Client: The target is a DUF2383 domain-containing protein from Hymenobacter.

Target sequence: MASTLTDSTARALTDLLNLNRTSTKGYQEAAEEVKSVDLKSQLSQYSQQRAGFAADLERYAQQYGIDASNSNTVESVATDAAAAVHRGWINIKSAITGQDDSAVLEAAETGEATALKGYETALAAQDLPADVKSVLQQQHGKVLEAKNWLTAHKVN

Starting minibinder: MSRETREKLLKRLRAVSGFYANALLEEVEEIAEGDLSDEEKRERILKVAESTFRDMRDRAEEIIEEL

In silico complex, binder last:
């Protein structure tokens, strides 16, 4: 019998997968909204980074037999990580339309602060395989770097 | 607090509030359209609202500490 994750750990991974899919779209929308060319470039790079994180998590979902085909739905939102997905990036476009660059970056920073909570919840899972834990720690570090970059640049 | 500092703080908090208001409304819409019973939808919506306001408060505290 192949080893499977607990339901709560599988849900946390699915929620992080959906968080990164949503962040991919959210950063793309933020890049379209800002006026600064340098900000557009960096936000586009963060979008590509999150698409890569989602791809990594999708491979682990396939390896552990988790159904990763489902788009994030609120009916599956039962963990702190799932709540972070819905608060962070689910509809950032409505929050940033017509806003100046600093407000767009503030919204993105808020999304990253929420995403960090999702990663920390998933990393607390006791049955997390070591290879998955290592990847989540690396992704968490990159999310923290992005949040710090946004903090440094949102006041301009 | 200077006028300039107050204005910057309010602008930041407006952006944060907009972010969470839109997130909450989207989450509520998805719950309402889903397959849960009406009782389960109501419970989930209240839980989502509570956690959304808590996260918004926590974010505002972080912003205030940066001042």
């Amino acid at each position: 019998m192949a080893s499977t994750l607990t339901d709560s750990t599988a849900r946390a991974l699915t929620d992080l997968l959906n968080l990164n899919r949503t962040s991919t779209k959210g950063y793309q929308e933020a890049a379209e909204e800002v006026k600064s060319v340098d900000l557009k470039s960096q936000l586009s790079q963060y979008s590509q980074q999150r698409a890569g994180f989602a791809a990594d998590l999708e491979r682990y979902a396939q390896q552990y037999g988790i159904d990763a085909s489902n788009s994030n739905t609120v009916e599956s939102v039962a963990t702190d990580a799932a709540a972070a997905v819905h608060r962070g990036w689910i509809n950032i476009k409505s929050a940033i339309t017509g806003q100046d660059d600093s407000a767009v970056l503030e919204a993105a920073e808020t999304g990253e602060a929420t995403a960090l909570k999702g990663y920390e919840t998933a990393l607390a899972a006791q049955d997390l395989p070591a290879d998955v834990k290592s990847v989540l720690q690396q992704q968490h570090g990159k999310v923290l770097e992005a949040k710090n970059w946004l903090t440094a640049h949102k006041v301009n | 607090m200077s006028r300039e500092t107050r204005e910057k703080l309010l602008k930041r908090l407006r952006a944060v509030s907009g972010f969470y208001a839109n997130a909450l409304l989207e989450e509520v819409e998805e719950i309402a359209e889903g397959d849960l019973s009406d009782e389960e939808k109501r419970e989930r919506i209240l839980k989502v609202a509570e956690s959304t306001f808590r996260d918004m408060r926590d974010r505002a505290e972080e912003i205030i500490e940066e001042l």

All structures and binding outcomes here are computed predictions, not laboratory measurements.

What does K11R+E27D do in the binder's first helix?

Consultant: Binder K11 forms a salt bridge with target D100, while binder E27 rests against target H86 and R87 and hydrogen-bonds to the R87 backbone. With both substitutions, predicted binding is weaker. The design has no reliable placement on the target. Both charges are preserved, so side-chain length or shape may matter, but neither substitution can be blamed alone.

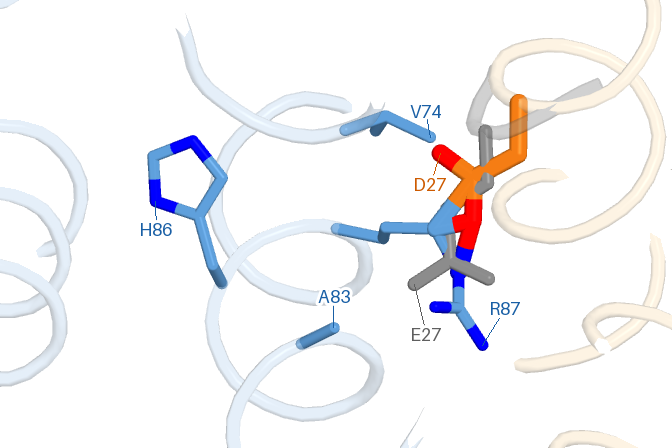
E27D, with the old side chain in gray, the new one in orange, and target V74, A83, H86 and R87 in blue. Dashes in these pictures mark polar contacts in a single prediction; a bond that most other predictions lack is treated as absent in the text.

Client: What about F19R, in the same helix of the starting design?

Consultant: Binder F19 nestles among target G88, I92, A107, T110 and G111. Arginine is expected to hurt, and no dependable bound structure emerges. This patch of small and hydrophobic residues probably accommodates a charge poorly.

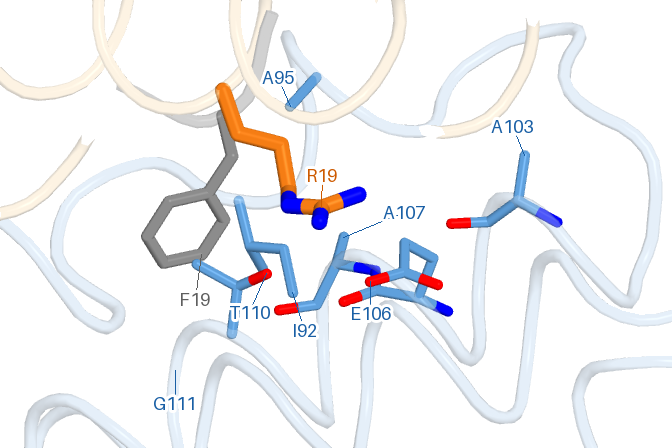
F19R laid onto the earlier design's pose, near target I92, A107, T110 and G111.

Client: And Y20K, next door?

Consultant: Binder Y20 lies against target R87 and T110 and hydrogen-bonds to T114. Predicted binding is weaker than for the starting design, with the binder's position uncertain. Lysine removes the ring and could put a positive charge near target R87, and either might contribute.

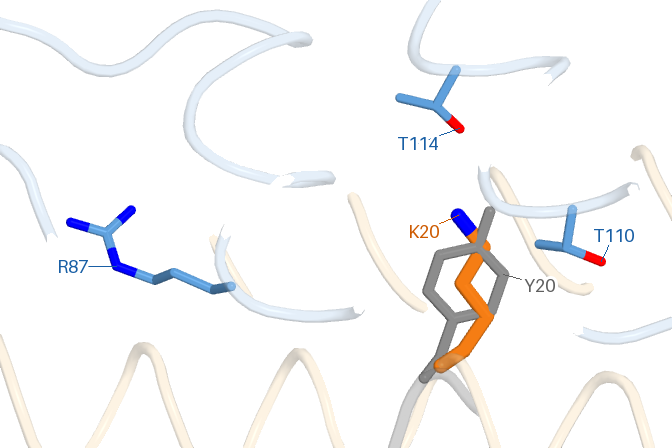
Y20K with target R87, T110 and T114.

Client: How does K11L fare?

Consultant: It replaces the lysine that pairs with target D100, and it is expected to hurt. No trustworthy arrangement of the complex results. Leucine cannot make a salt bridge, which suggests the pairing is useful. The starting design remains the best design so far.

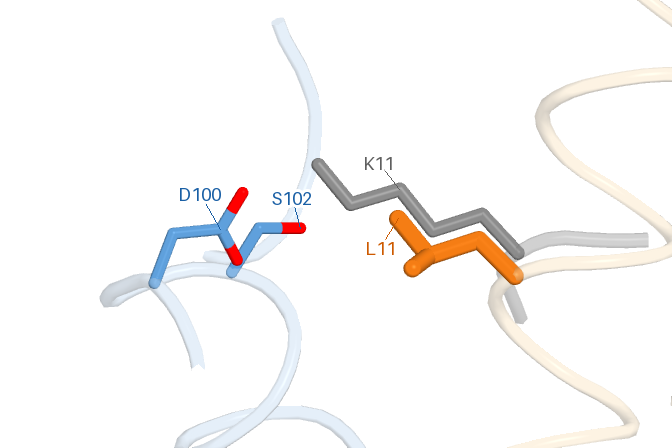
K11L beside target D100 and S102.

Client: In the binder's second helix, what happens with D55S?

Consultant: Binder D55 makes salt bridges with target R87 and K117. Predicted binding is about the same with serine, so the substitution is not kept. Serine only grazes target A84; binder Y20 and T52 lose contact with target R87, while binder N22 gains contact with target N91. Those salt bridges appear dispensable in this design.

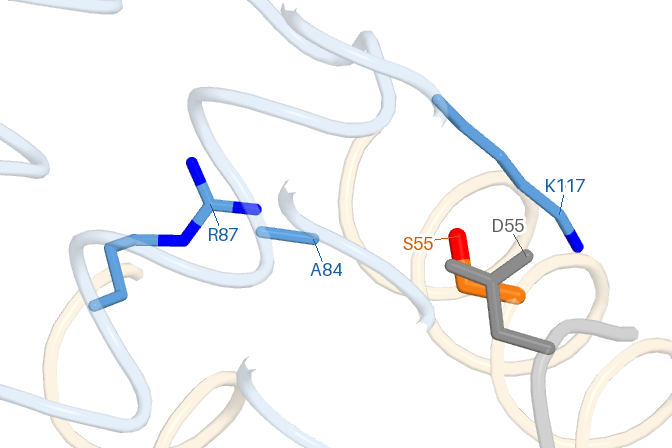
D55S with target A84, R87 and K117.

Client: What about D35A+T52I?

Consultant: D35, in the binder's loop, makes a backbone hydrogen bond to target E75, whose like charge lies close by. T52, in the second helix, touches target R87. The pair leaves predicted binding essentially unchanged and is dropped. Alanine has no lasting contact, isoleucine just brushes target V85, and the binder shifts. Contacts gained and lost along its first helix may offset each other.

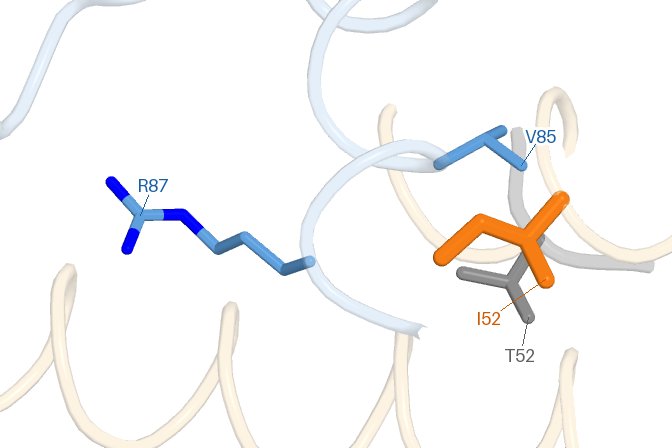
T52I near target V85 and R87.

Client: Back in the first helix, what does R12Y do?

Consultant: Binder R12 lies against target E106 and forms a salt bridge with it, but also sits near the positive target K154. Predicted binding is stronger with tyrosine. It touches both residues and hydrogen-bonds to the K154 backbone. Trading charge repulsion for ring packing and a hydrogen bond plausibly outweighs the lost salt bridge. This becomes the best design so far.

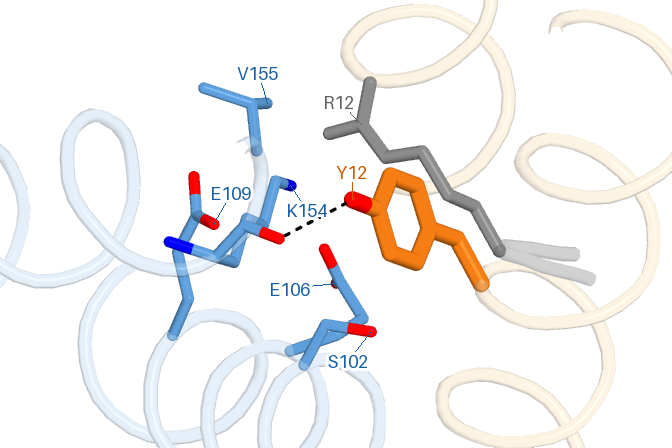
R12Y with target E106, E109, K154 and V155.

Client: With R12Y in place, how does A15F do?

Consultant: A15, in the binder's first helix, sits against target E106 and A107. Phenylalanine is expected to hurt, so alanine stays. The ring keeps those contacts and reaches target A95, but binder F19 loses touch with target V85 and I92. The extra bulk may disturb the seating of F19, one turn away.

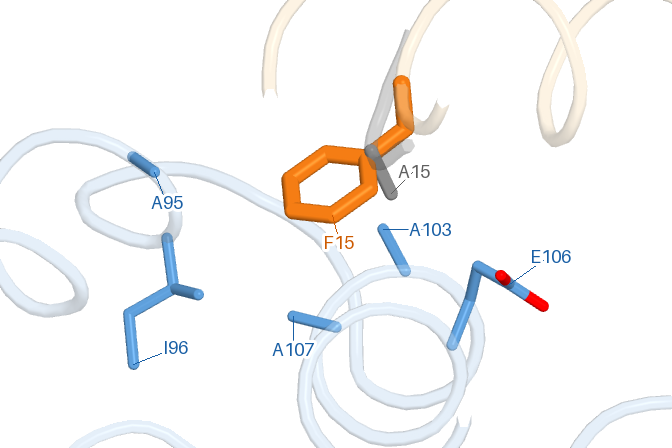
A15F among target A95, A103, E106 and A107.

Client: What about E27N?

Consultant: In the best design so far, binder E27 leans on target R87 and forms a salt bridge with it. Predicted binding is much stronger with asparagine, which touches target A84 and R87 and hydrogen-bonds to both, to A84 through its backbone. Binder Y20 and A23 also gain contact with target V85, although some other contacts disappear. A short, neutral amide can both donate and accept hydrogen bonds, which probably suits this junction of target loop and helix. E27N is carried forward.

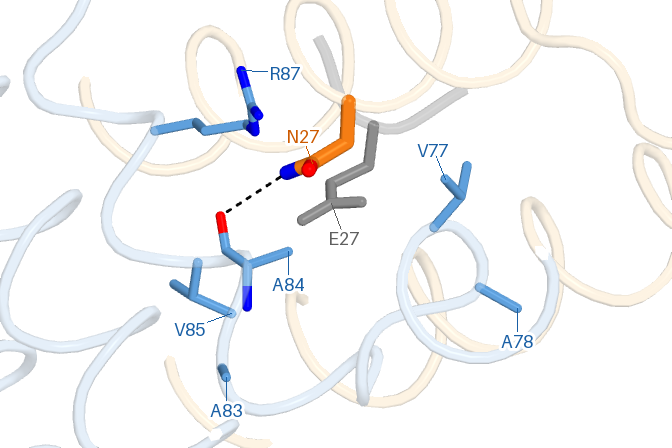
E27N with target A83, A84, V85 and R87.

Client: What does adding A23M+E66Q do?

Consultant: A23, in the binder's first helix, touches target V85. E66, at the end of its second, pairs with target K154 but lies near the acidic target E106 and E109. Together the substitutions are expected to help, and both join the best design so far. Methionine spreads across target V85, R87 and G88, while glutamine hydrogen-bonds to target E109 and K154 and touches T151. Fuller packing, reduced repulsion or both could be responsible.

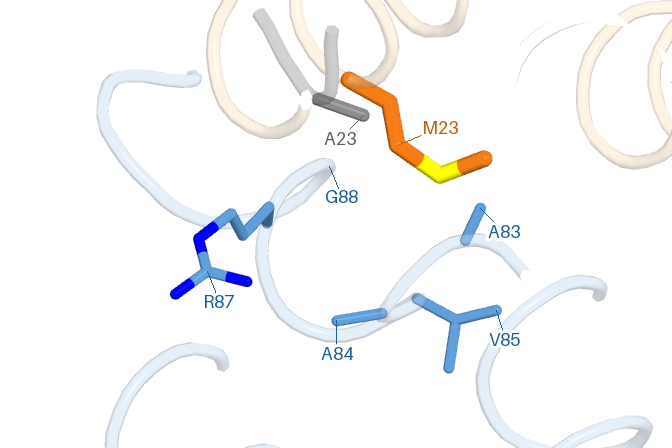
A23M near target V85, R87 and G88.

Client: And Y12H+R59N?

Consultant: Binder Y12 contacts target E106 and K154. R59, in the binder's second helix, forms salt bridges with target E106 and E109 and hydrogen-bonds to T110, though target K147 and K154 are nearby. Predicted binding is far weaker, and the binder has no convincing placement. Losing the arginine's network is a plausible cause, but this design cannot separate the two substitutions.

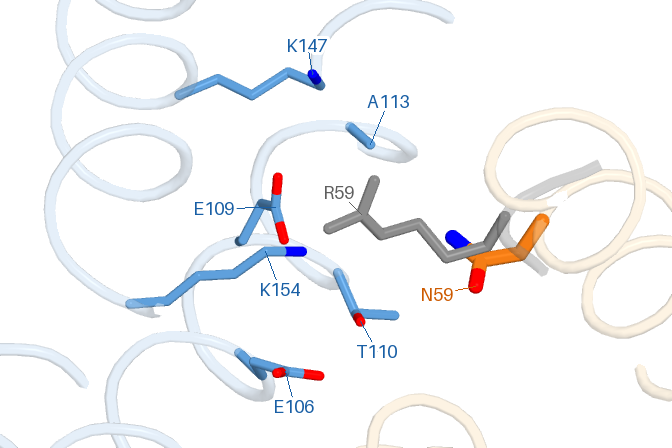
R59N with target E106, E109, T110, K147 and K154.

Client: How does F19D fare?

Consultant: Binder F19 now rests among target G88, I92, T110, G111 and T114. Aspartate is expected to hurt badly. No reliable complex is predicted, probably because a short, charged side chain cannot cover this surface and is costly to remove from water.

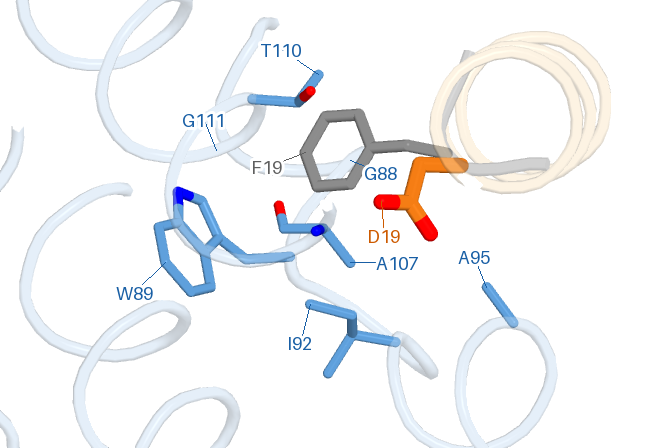
F19D laid onto the earlier design's pose, with target G88, I92, T110 and G111.

Client: What about A15V?

Consultant: Binder A15 touches only target E106 at this stage. Valine makes no real difference to predicted binding and is not adopted. It adds contacts with target A103 and A107, but binder Y20, M23 and N27 each lose an interaction, which may cancel the gain.

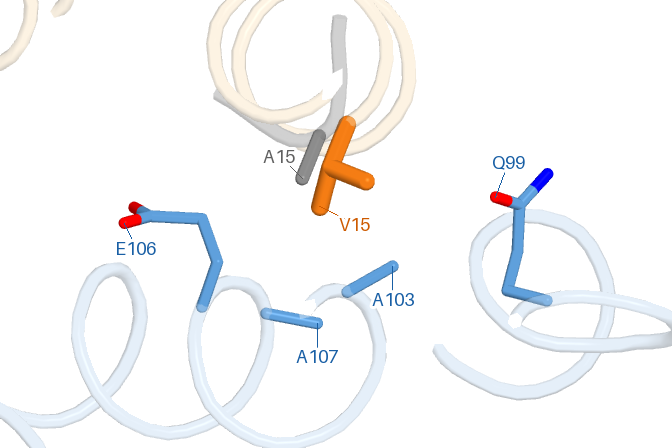
A15V beside target A103, E106 and A107.

Client: And E30M, farther along the first helix?

Consultant: Binder E30 lies against target R87 and forms a salt bridge with it. Predicted binding holds about steady, and glutamate stays. Methionine still touches R87, suggesting that the charge pairing adds little here.

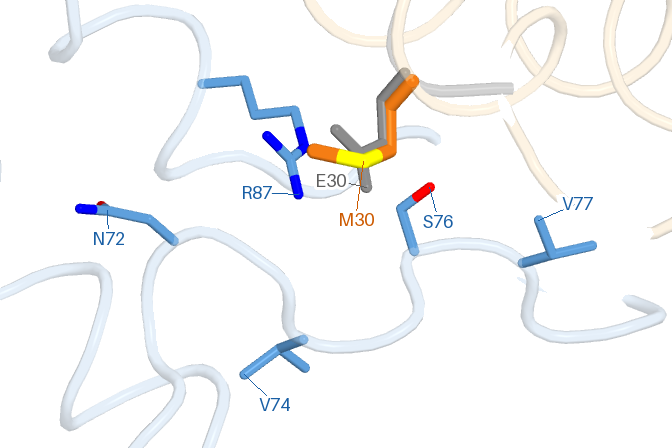
E30M with target V74, V77 and R87.

Client: How does R59I fare?

Consultant: Binder R59 pairs with target E106 and E109, lies along E109 and T110, and hydrogen-bonds to T110. Isoleucine is expected to hurt severely, so arginine stays. The binder's position on the target becomes uncertain. A branched hydrocarbon offers neither a positive charge nor a hydrogen bond, which probably makes it a poor partner for this acidic patch.

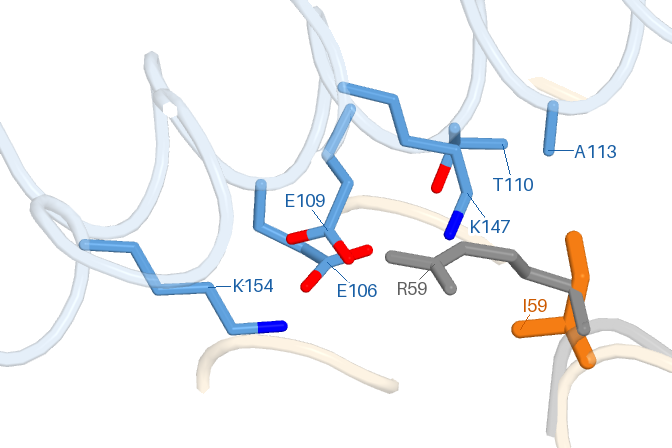
R59I laid onto the earlier design's pose, with target E106, E109 and T110.

Client: What does the charge reversal K47E do?

Consultant: K47, in the binder's second helix, rests against A81 in a target loop. The substitution is expected neither to help nor to hurt, and is not kept. Glutamate makes only glancing contact with A81. The lysine has no salt bridge with the target to lose, which may explain the tolerance.

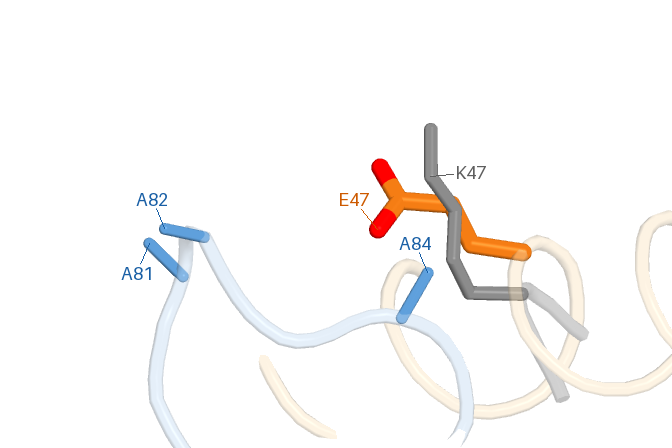
K47E near target A81, A82 and A84.

Client: How about F19W?

Consultant: The binder's phenylalanine covers target G88, I92, T110, G111 and T114. With tryptophan, predicted binding is much weaker. The larger ring reaches target I90 and A107 but leaves T114. Binder Y20 also loses target T114, and binder M23 loses target V85 and R87. The ring seems to fit only at its neighbors' expense, so being aromatic is apparently not enough.

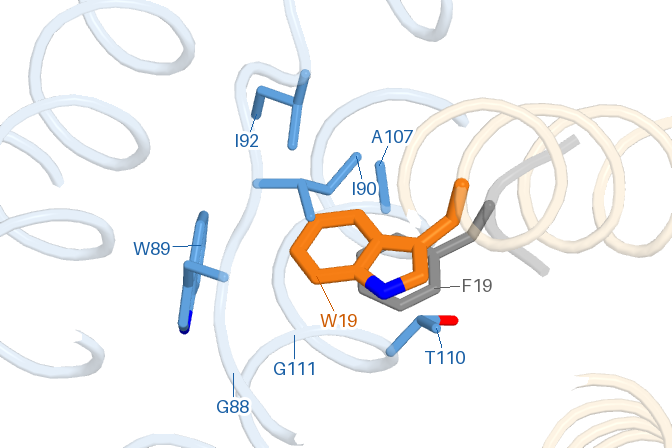
F19W among target G88, I90, I92, A107, T110 and G111.

Client: What happens with V16H?

Consultant: V16, in the binder's first helix, touches target E106. Predicted binding is much the same with histidine, so valine remains. Histidine only skims target E106 and T110, hinting that this position contributes little.

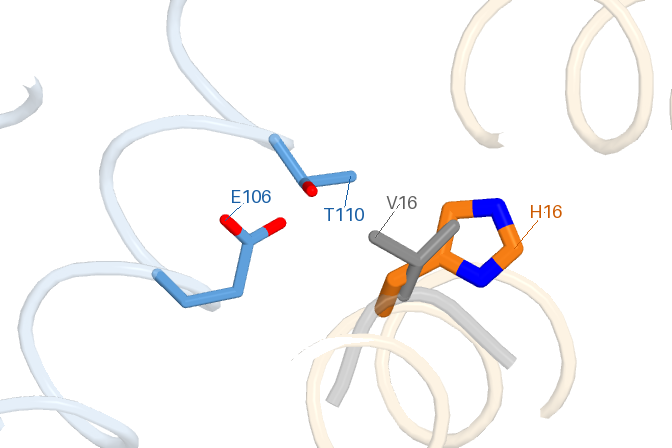
V16H with target E106 and T110.

Client: And R59N on its own?

Consultant: It removes the arginine that engages target E106, E109 and T110. Predicted binding is far weaker, with no dependable bound arrangement. R59N is therefore enough for a large loss without Y12H, whose own effect remains unknown. Like isoleucine, asparagine probably lacks the necessary charge and reach.

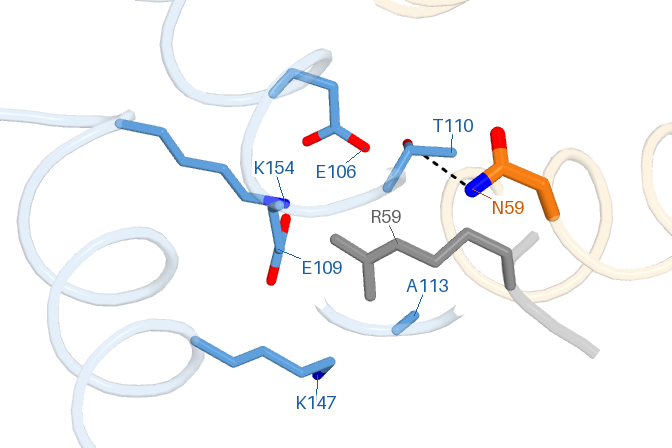
R59N beside target E106, E109, T110 and A113.

Client: Which design comes out best?

Consultant: The best carries R12Y+A23M+E27N+E66Q, and its predicted binding is much stronger than the starting design's, with a confidently modelled interface.

Final sequence: MSRETREKLLKYLRAVSGFYANMLLENVEEIAEGDLSDEEKRERILKVAESTFRDMRDRAEEIIEQL

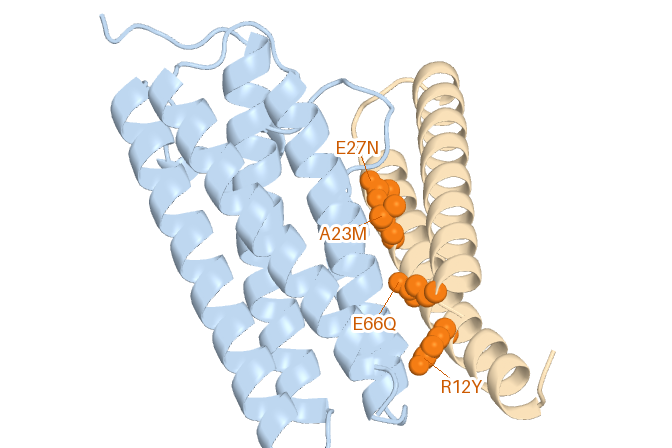
The whole final complex, with the target in pale blue, the binder in pale orange and the substituted side chains as orange spheres.

Client: What does this target want from a binder?

Consultant: The predictions favor two binder anchors: phenylalanine at 19, against target G88, I92, T110 and G111, and arginine at 59, reaching target E106 and E109. Around them, they favor tyrosine at 12 beside target K154, a short neutral amide at 27 for target A84 and R87, and keeping binder K11 and Y20. Methionine at 23 and glutamine at 66 are supported only as a pair. Binder positions 16, 30, 47 and 55 tolerate the substitutions tried, as do 35 and 52 together.

The predictions argue against a charge or a larger ring at 19, a shorter uncharged residue at 59, leucine at 11 and lysine at 20. At 15, they favor alanine or valine over a bulky ring.